# Variants of a minibinder against Cysteine-rich CWC

The target is Cysteine-rich CWC, from Actinomycetes.

Target sequence, possibly one domain of the protein: MTELVEPVGPGAGPLRPRGAGDPGEPAAAPRWCDRCGESVAAGPHEACAAARALEPPRWCAHCRRRMKVQVVPTGWSAVCVEHGEIRG

Starting binder sequence: SQREIRELQRRIAELERNIAWIEYIRDRYPDMSDTYKIEYTPAELQETIRMLKGFRRRHKARLRALQ

Co-folded model of the target and the binder:
């Protein structure tokens, strides 16, 4: 039973803190723009970076799969089935 | 006390961030709901905004009383 007296904290709603997904090896450099899905090498992606300041990622930066994004009152959670969850 | 003032300021800032985010979703709901899984309807988003603004209003009043 989650209380609403305070702003939503960790674990509220369907979101959880980054879980036991991929502890991961040292982070590989991203290959794909997480906003438009194109290669990071294809350009500077300045408009994509501006959009990402406002919205969750749409694509996994590591494998280009579509991110599964959940929106909550305090922000969002985005999950790649292979590369885990990030939050904003 | 200064500690109470800082705590209220922190809570107000968190509420302002959350209100702005939910308003952003509401204002762009058709596009956002096509792109992301949003478990709230527009009416629920608006009710949440009203509730958070109520909390913000109460915290701001308490902050004024301490200053």
């Amino acid at each position: 039973m989650t209380e609403l007296v305070e702003p939503v904290g960790p674990g509220a709603g369907p979101l959880r803190p980054r879980g036991a997904g991929d502890p991961g090896e040292p982070a590989a450099a991203p290959r794909w723009c997480d906003r438009c899905g194109e290669s990071v090498a294809a350009g500077p992606h300045e408009a994509c970076a501006a959009a990402r300041a406002l919205e969750p990622p749409r694509w996994c930066a590591h494998c280009r799969r579509r991110m599964k994004v959940q929106v909550v009152p305090t922000g969002w959670s985005a999950v790649c089935v292979e590369h885990g969850e990030i939050r904003g | 006390s200064q500690r109470e003032i800082r705590e209220l300021q922190r809570r107000i800032a968190e509420l302002e961030r959350n209100i702005a985010w939910i308003e952003y979703i509401r204002d762009r709901y058709p596009d956002m709901s096509d792109t992301y899984k949003i478990e709230y309807t527009p009416a629920e988003l608006q009710e949440t905004i009203r509730m958070l603004k109520g909390f913000r209003r109460r915290h701001k009043a308490r902050l004024r009383a301490l200053q």

All structures and binding effects here are predicted from modelled interfaces, not measured.

Trial 1. The binder change E39Y scores below the parent, meaning the best design so far, here the starting sequence. An acidic loop residue becomes aromatic, but neither version docks reliably, so contacts cannot explain the drop. The change is not kept.

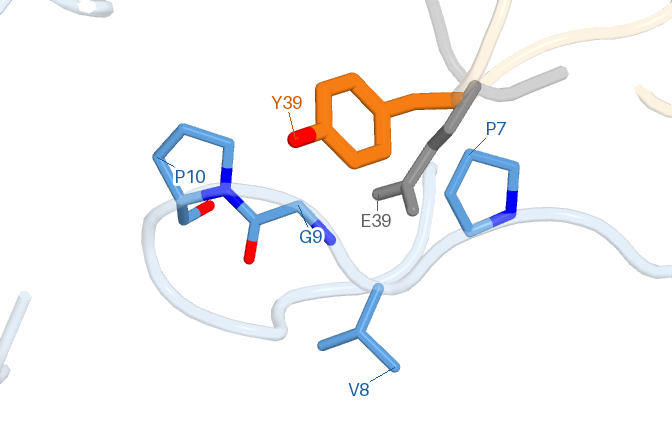
E39Y with the old binder laid onto the new pose, showing the old side chain in gray, the new one in orange and target residues P7, V8, G9 and P10 in blue. Only one of the repeated predictions is pictured each time, with dashes for its possible hydrogen bonds; the text follows the consensus of the predictions, so the two can differ.

Trial 2. With Y24R+Y36F, the modelled interaction gets weaker. The binder trades a ring for a positive charge in its first helix and loses a hydroxyl in the loop. Its placement remains uncertain, neither change can be singled out, and the parent stays.

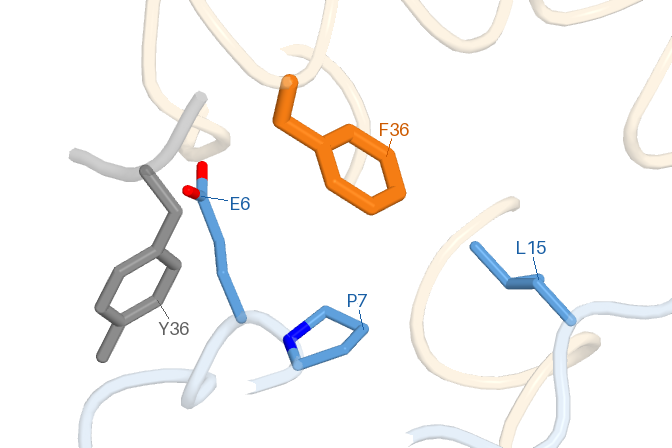
Y36F in overlaid binders, with target residues E6, P7 and L15.

Trial 3. T35W+E39T scores below the parent and is dropped. The pair adds a bulky ring at the end of the binder's first helix and removes a loop charge. There is still no dependable interface from which to read a cause.

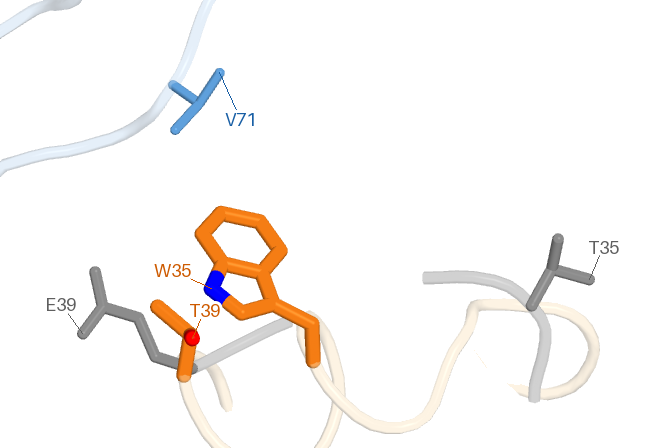
T35W+E39T in overlaid binders, with target residue V71.

Trial 4. W21F+K37D scores above the parent and replaces it. The binder now has a well-defined pose. Its F21, in the first helix, sits against a largely nonpolar patch formed by target L54, P56, V71, G75 and W76, while its loop residue D37 makes backbone-to-backbone hydrogen bonds with target V69 and V71. Phenylalanine may fit the patch better than the larger tryptophan, and aspartate may favor a loop shape that pairs with the target strand, but their contributions are not separated.

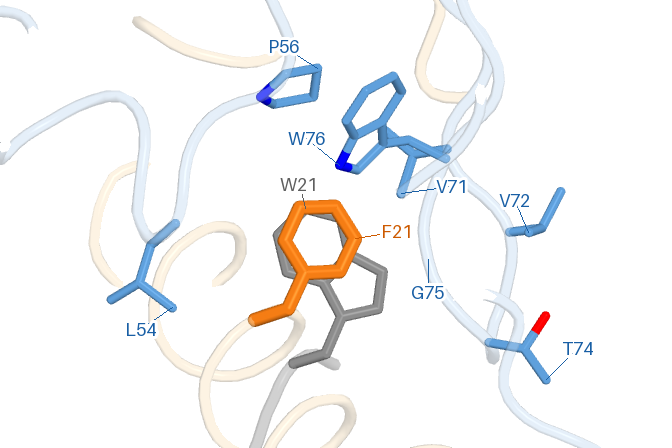
W21F with target residues L54, P56, V71, G75 and W76.

Trial 5. F55Y leaves the modelled interaction about the same, and the parent is retained. In the binder's second helix, F55 rests against target E6 and P7, whereas the more polar tyrosine finds no lasting contact. This suggests that the contact contributes little.

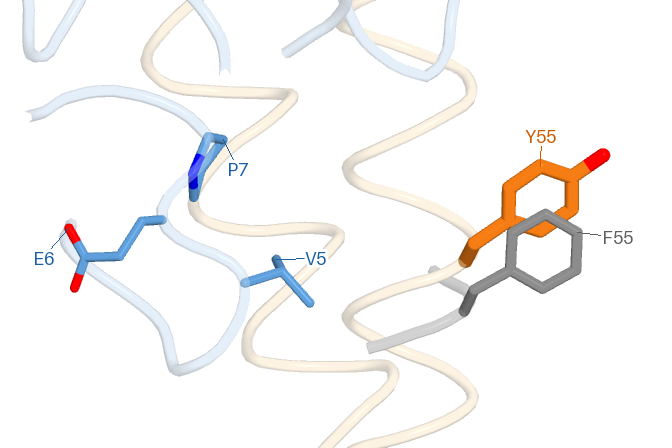
F55Y with target residues V5, E6 and P7.

Trial 6. L52Y strengthens the modelled interaction and is carried forward. Leucine at this second-helix position only grazes target P73, while tyrosine lies against target P7. Aromatic rings often pack well on proline, which may explain the gain even though binder F21 loses contact with target P56.

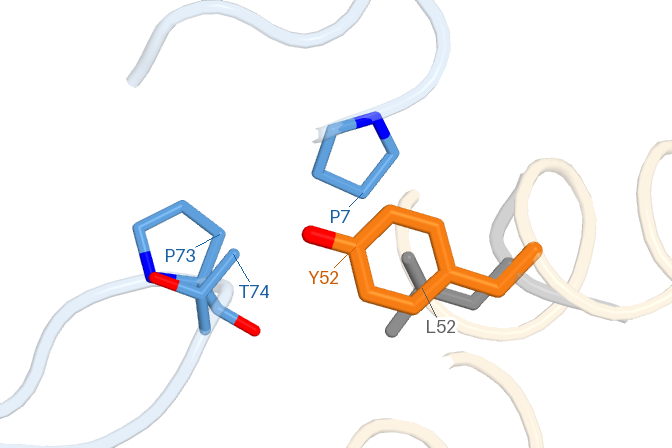
L52Y with target residues P7, P73 and T74.

Trial 7. M32Y+F55I scores far below the parent and is discarded. Binder M32, in the first helix, lightly touches target E55 and R58 in the parent, and binder F55 meets target V5, E6 and P7. The variant cannot be placed reliably. A rigid ring at 32 could crowd the interface, or a β-branched residue at 55 could disturb the second helix; the trial does not distinguish these.

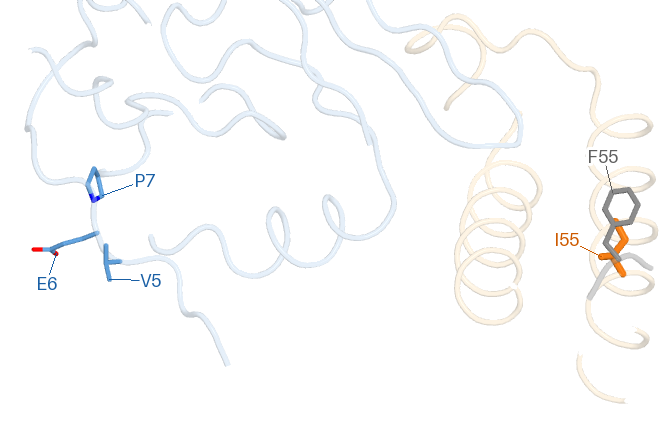
F55I with target residues V5, E6 and P7.

Trial 8. After D31Q+Y52W, the modelled interaction is weaker, so the parent stays. Binder position 31, in the first helix, has no steady contact either way. Tryptophan at 52 keeps target P7 and adds P73 and T74, and binder F21 also reaches target T74. These added contacts do not explain the decline, which could stem from the lost charge or the larger ring.

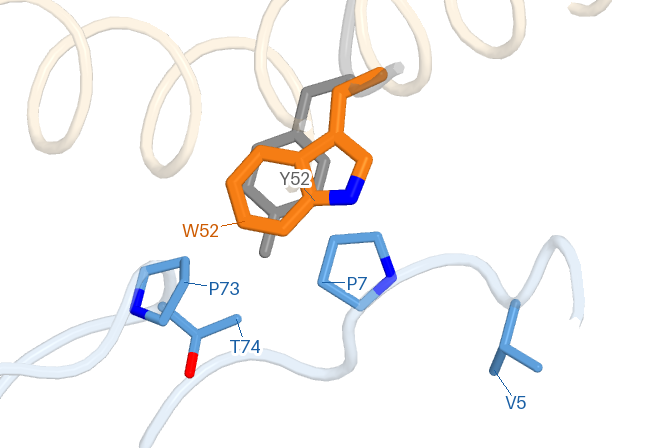
Y52W with target residues V5, P7, P73 and T74.

Trial 9. I22T scores below the parent and is set aside. In the binder's first helix, I22 packs against target P73, which the smaller, polar threonine only brushes. Binder F55 also loses target V5. Reduced nonpolar packing is a plausible cost in this parent.

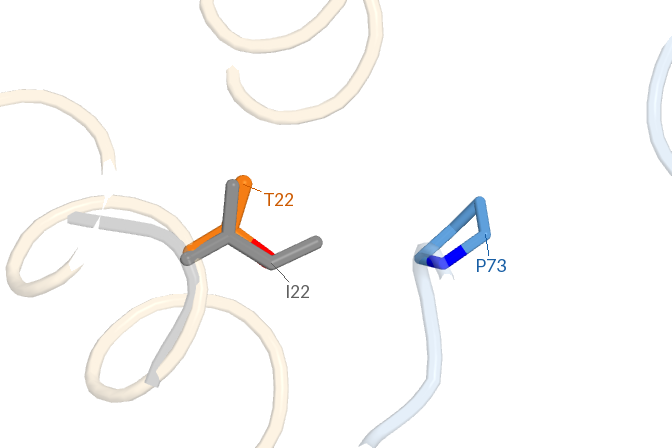
I22T with target residue P73.

Trial 10. F21V makes the modelled interaction much weaker. Binder F21 spans target L54, V71, G75 and W76, and with valine there is no longer a settled pose. The short, branched side chain probably cannot reach across this patch, and phenylalanine is retained.

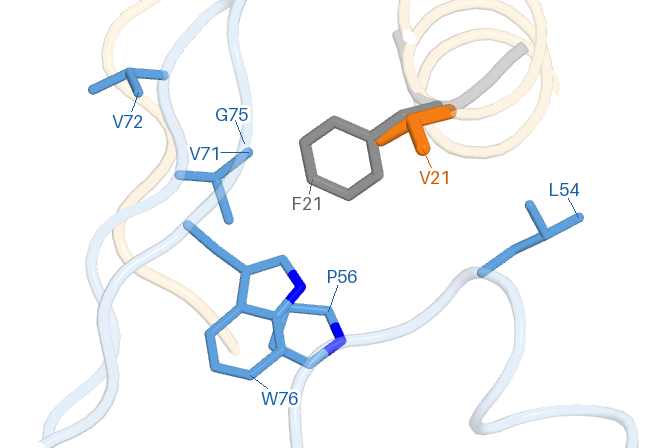
F21V with target residues L54, V71, G75 and W76.

Trial 11. Y24I scores far below the parent and is not kept. From the binder's first helix, Y24 lies against target L54 and E55 and hydrogen-bonds to E55. Isoleucine offers neither the flat ring nor the hydroxyl, and losing one or both may be why docking becomes uncertain.

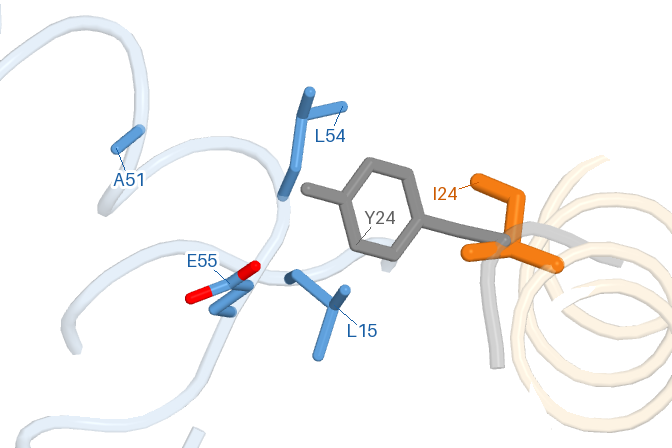
Y24I with target residues L15, A51, L54 and E55.

Trial 12. With Y52M, the modelled interaction gets stronger, giving a new parent. Binder residue 52 switches from target P7 to P73, and binder F55 loses target V5, E6 and P7. Flexible methionine may settle against P73 more readily than the original leucine. Contact with the target's N-terminal segment appears dispensable.

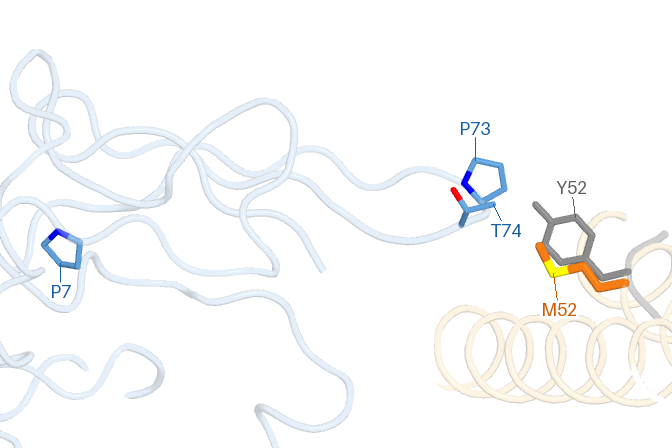
Y52M with target residues P7, P73 and T74.

Trial 13. F21L+Y36W scores far below the parent, which is retained. In the parent, F21 covers the nonpolar patch, while the binder's loop residue Y36 nestles among target P56, R58, V69 and V71 and hydrogen-bonds to R58 and the P56 backbone. The variant has no reliable pose. Leucine may underfill the patch, and tryptophan is bulkier than tyrosine and lacks its hydroxyl, so either could be responsible.

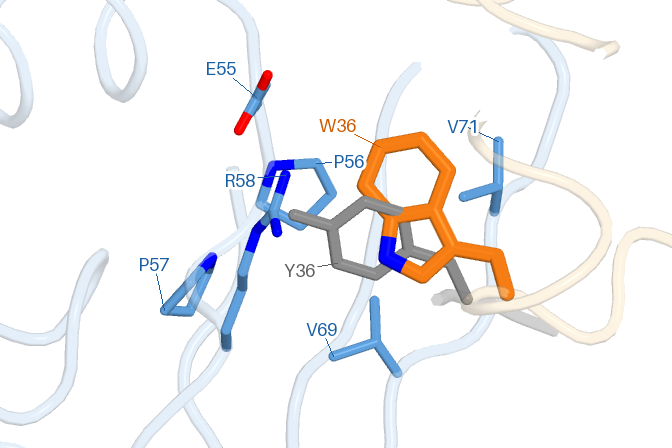
Y36W in overlaid binders, with target residues P56, R58, V69 and V71.

Trial 14. F21Y greatly weakens the modelled interaction and is dropped. Adding just a hydroxyl to the ring that contacts target L54, V71, G75 and W76 leaves the binder without a dependable placement. The patch may have neither room nor a hydrogen-bond partner for that group.

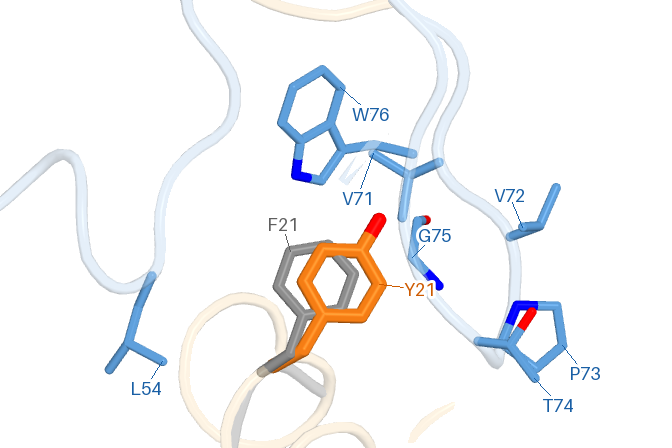
F21Y in overlaid binders, with target residues L54, V71, G75 and W76.

Trial 15. D31E+E39P scores above the parent, and both changes are carried forward. Binder D31 has no steady target contact, but glutamate, one methylene longer, forms a salt bridge with target R58. In the binder's loop, E39 grazes target V71, and proline lightly touches both Q70 and V71. The new charge pair, a stiffer loop or both could account for the gain.

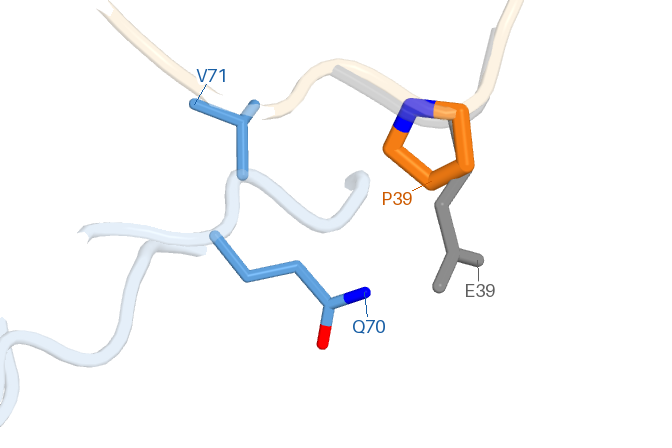
E39P with target residues Q70 and V71.

Trial 16. With I38P, the modelled interaction becomes far weaker, and the parent stays. The binder's loop residue I38 packs against target V71, whereas the variant does not dock reliably. Proline removes that branched side chain and restricts the backbone directly beside binder D37, which may disrupt pairing with the target strand.

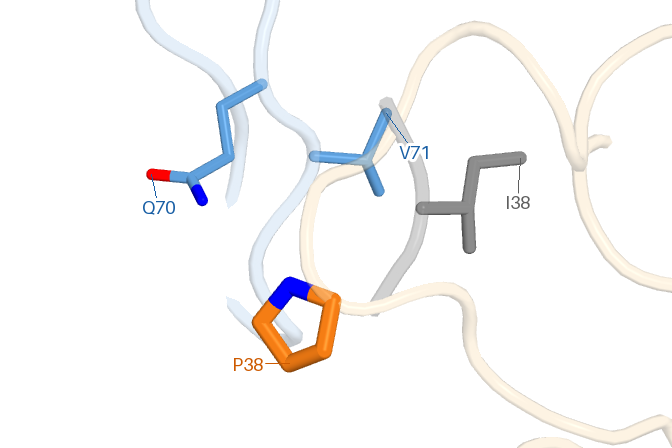
I38P in overlaid binders, with target residues Q70 and V71.

Trial 17. I22T scores above the parent and is kept. Isoleucine's packing against target P73 gives way to a hydrogen bond from threonine to the P73 backbone, and binder I25 gains contact with target V71. The same change forms no such bond in trial 9, where the parent lacks E31, P39 and M52. Threonine therefore seems to help only when the rest of the binder positions it to make the bond.

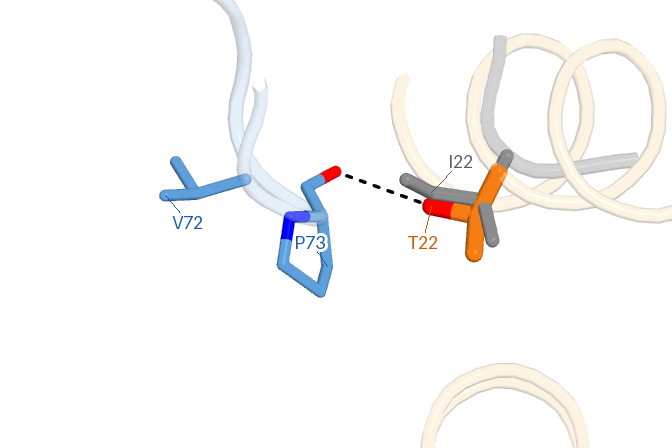
I22T with target residues V72 and P73.

The best design overall comes from trial 17 and carries W21F+I22T+D31E+K37D+E39P+L52M relative to the start. It scores far above the starting binder, and its interface is predicted with confidence.

Final binder sequence: SQREIRELQRRIAELERNIAFTEYIRDRYPEMSDTYDIPYTPAELQETIRMMKGFRRRHKARLRALQ

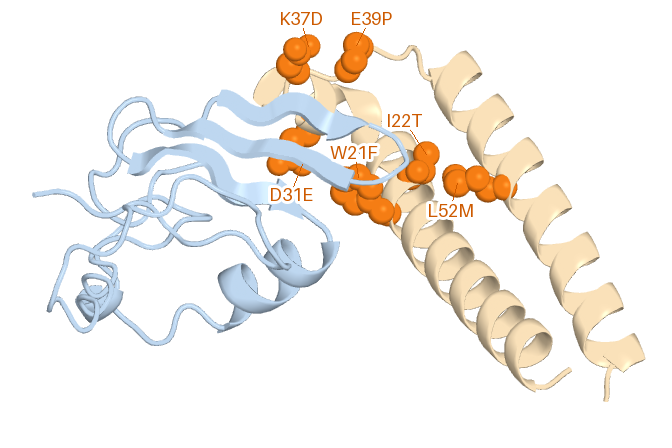
The final complex, with the target in pale blue, the binder in pale orange and side chains that differ from the start as orange spheres.

The predictions favor a binder whose first helix and loop cover target L54 to R58 and V69 to W76. In that helix, they favor phenylalanine at 21 for the nonpolar patch and tyrosine at 24 for target L54 and E55. Glutamate at 31 has the length to reach target R58, though its benefit is seen only together with binder P39. Threonine suits position 22 when it can bond to the backbone of target P73; otherwise isoleucine fares better.

In the loop, the favored binder has Y36 packing and bonding at target P56, D37 pairing its backbone with target V69 and V71, and a nonpolar I38 against target V71. Binder N18, I25, M32, T35, P39, Y40 and T48 add packing around these sites. Methionine is the preferred residue among those tried at 52, although it has no steady target contact in the final model.

The predictions argue against valine or tyrosine at binder position 21, isoleucine at 24 and proline at 38. F21L+Y36W and M32Y+F55I are also strongly disfavored, but are tested only as pairs. Extra contact with target V5 to P7 does not reliably strengthen the modelled interaction.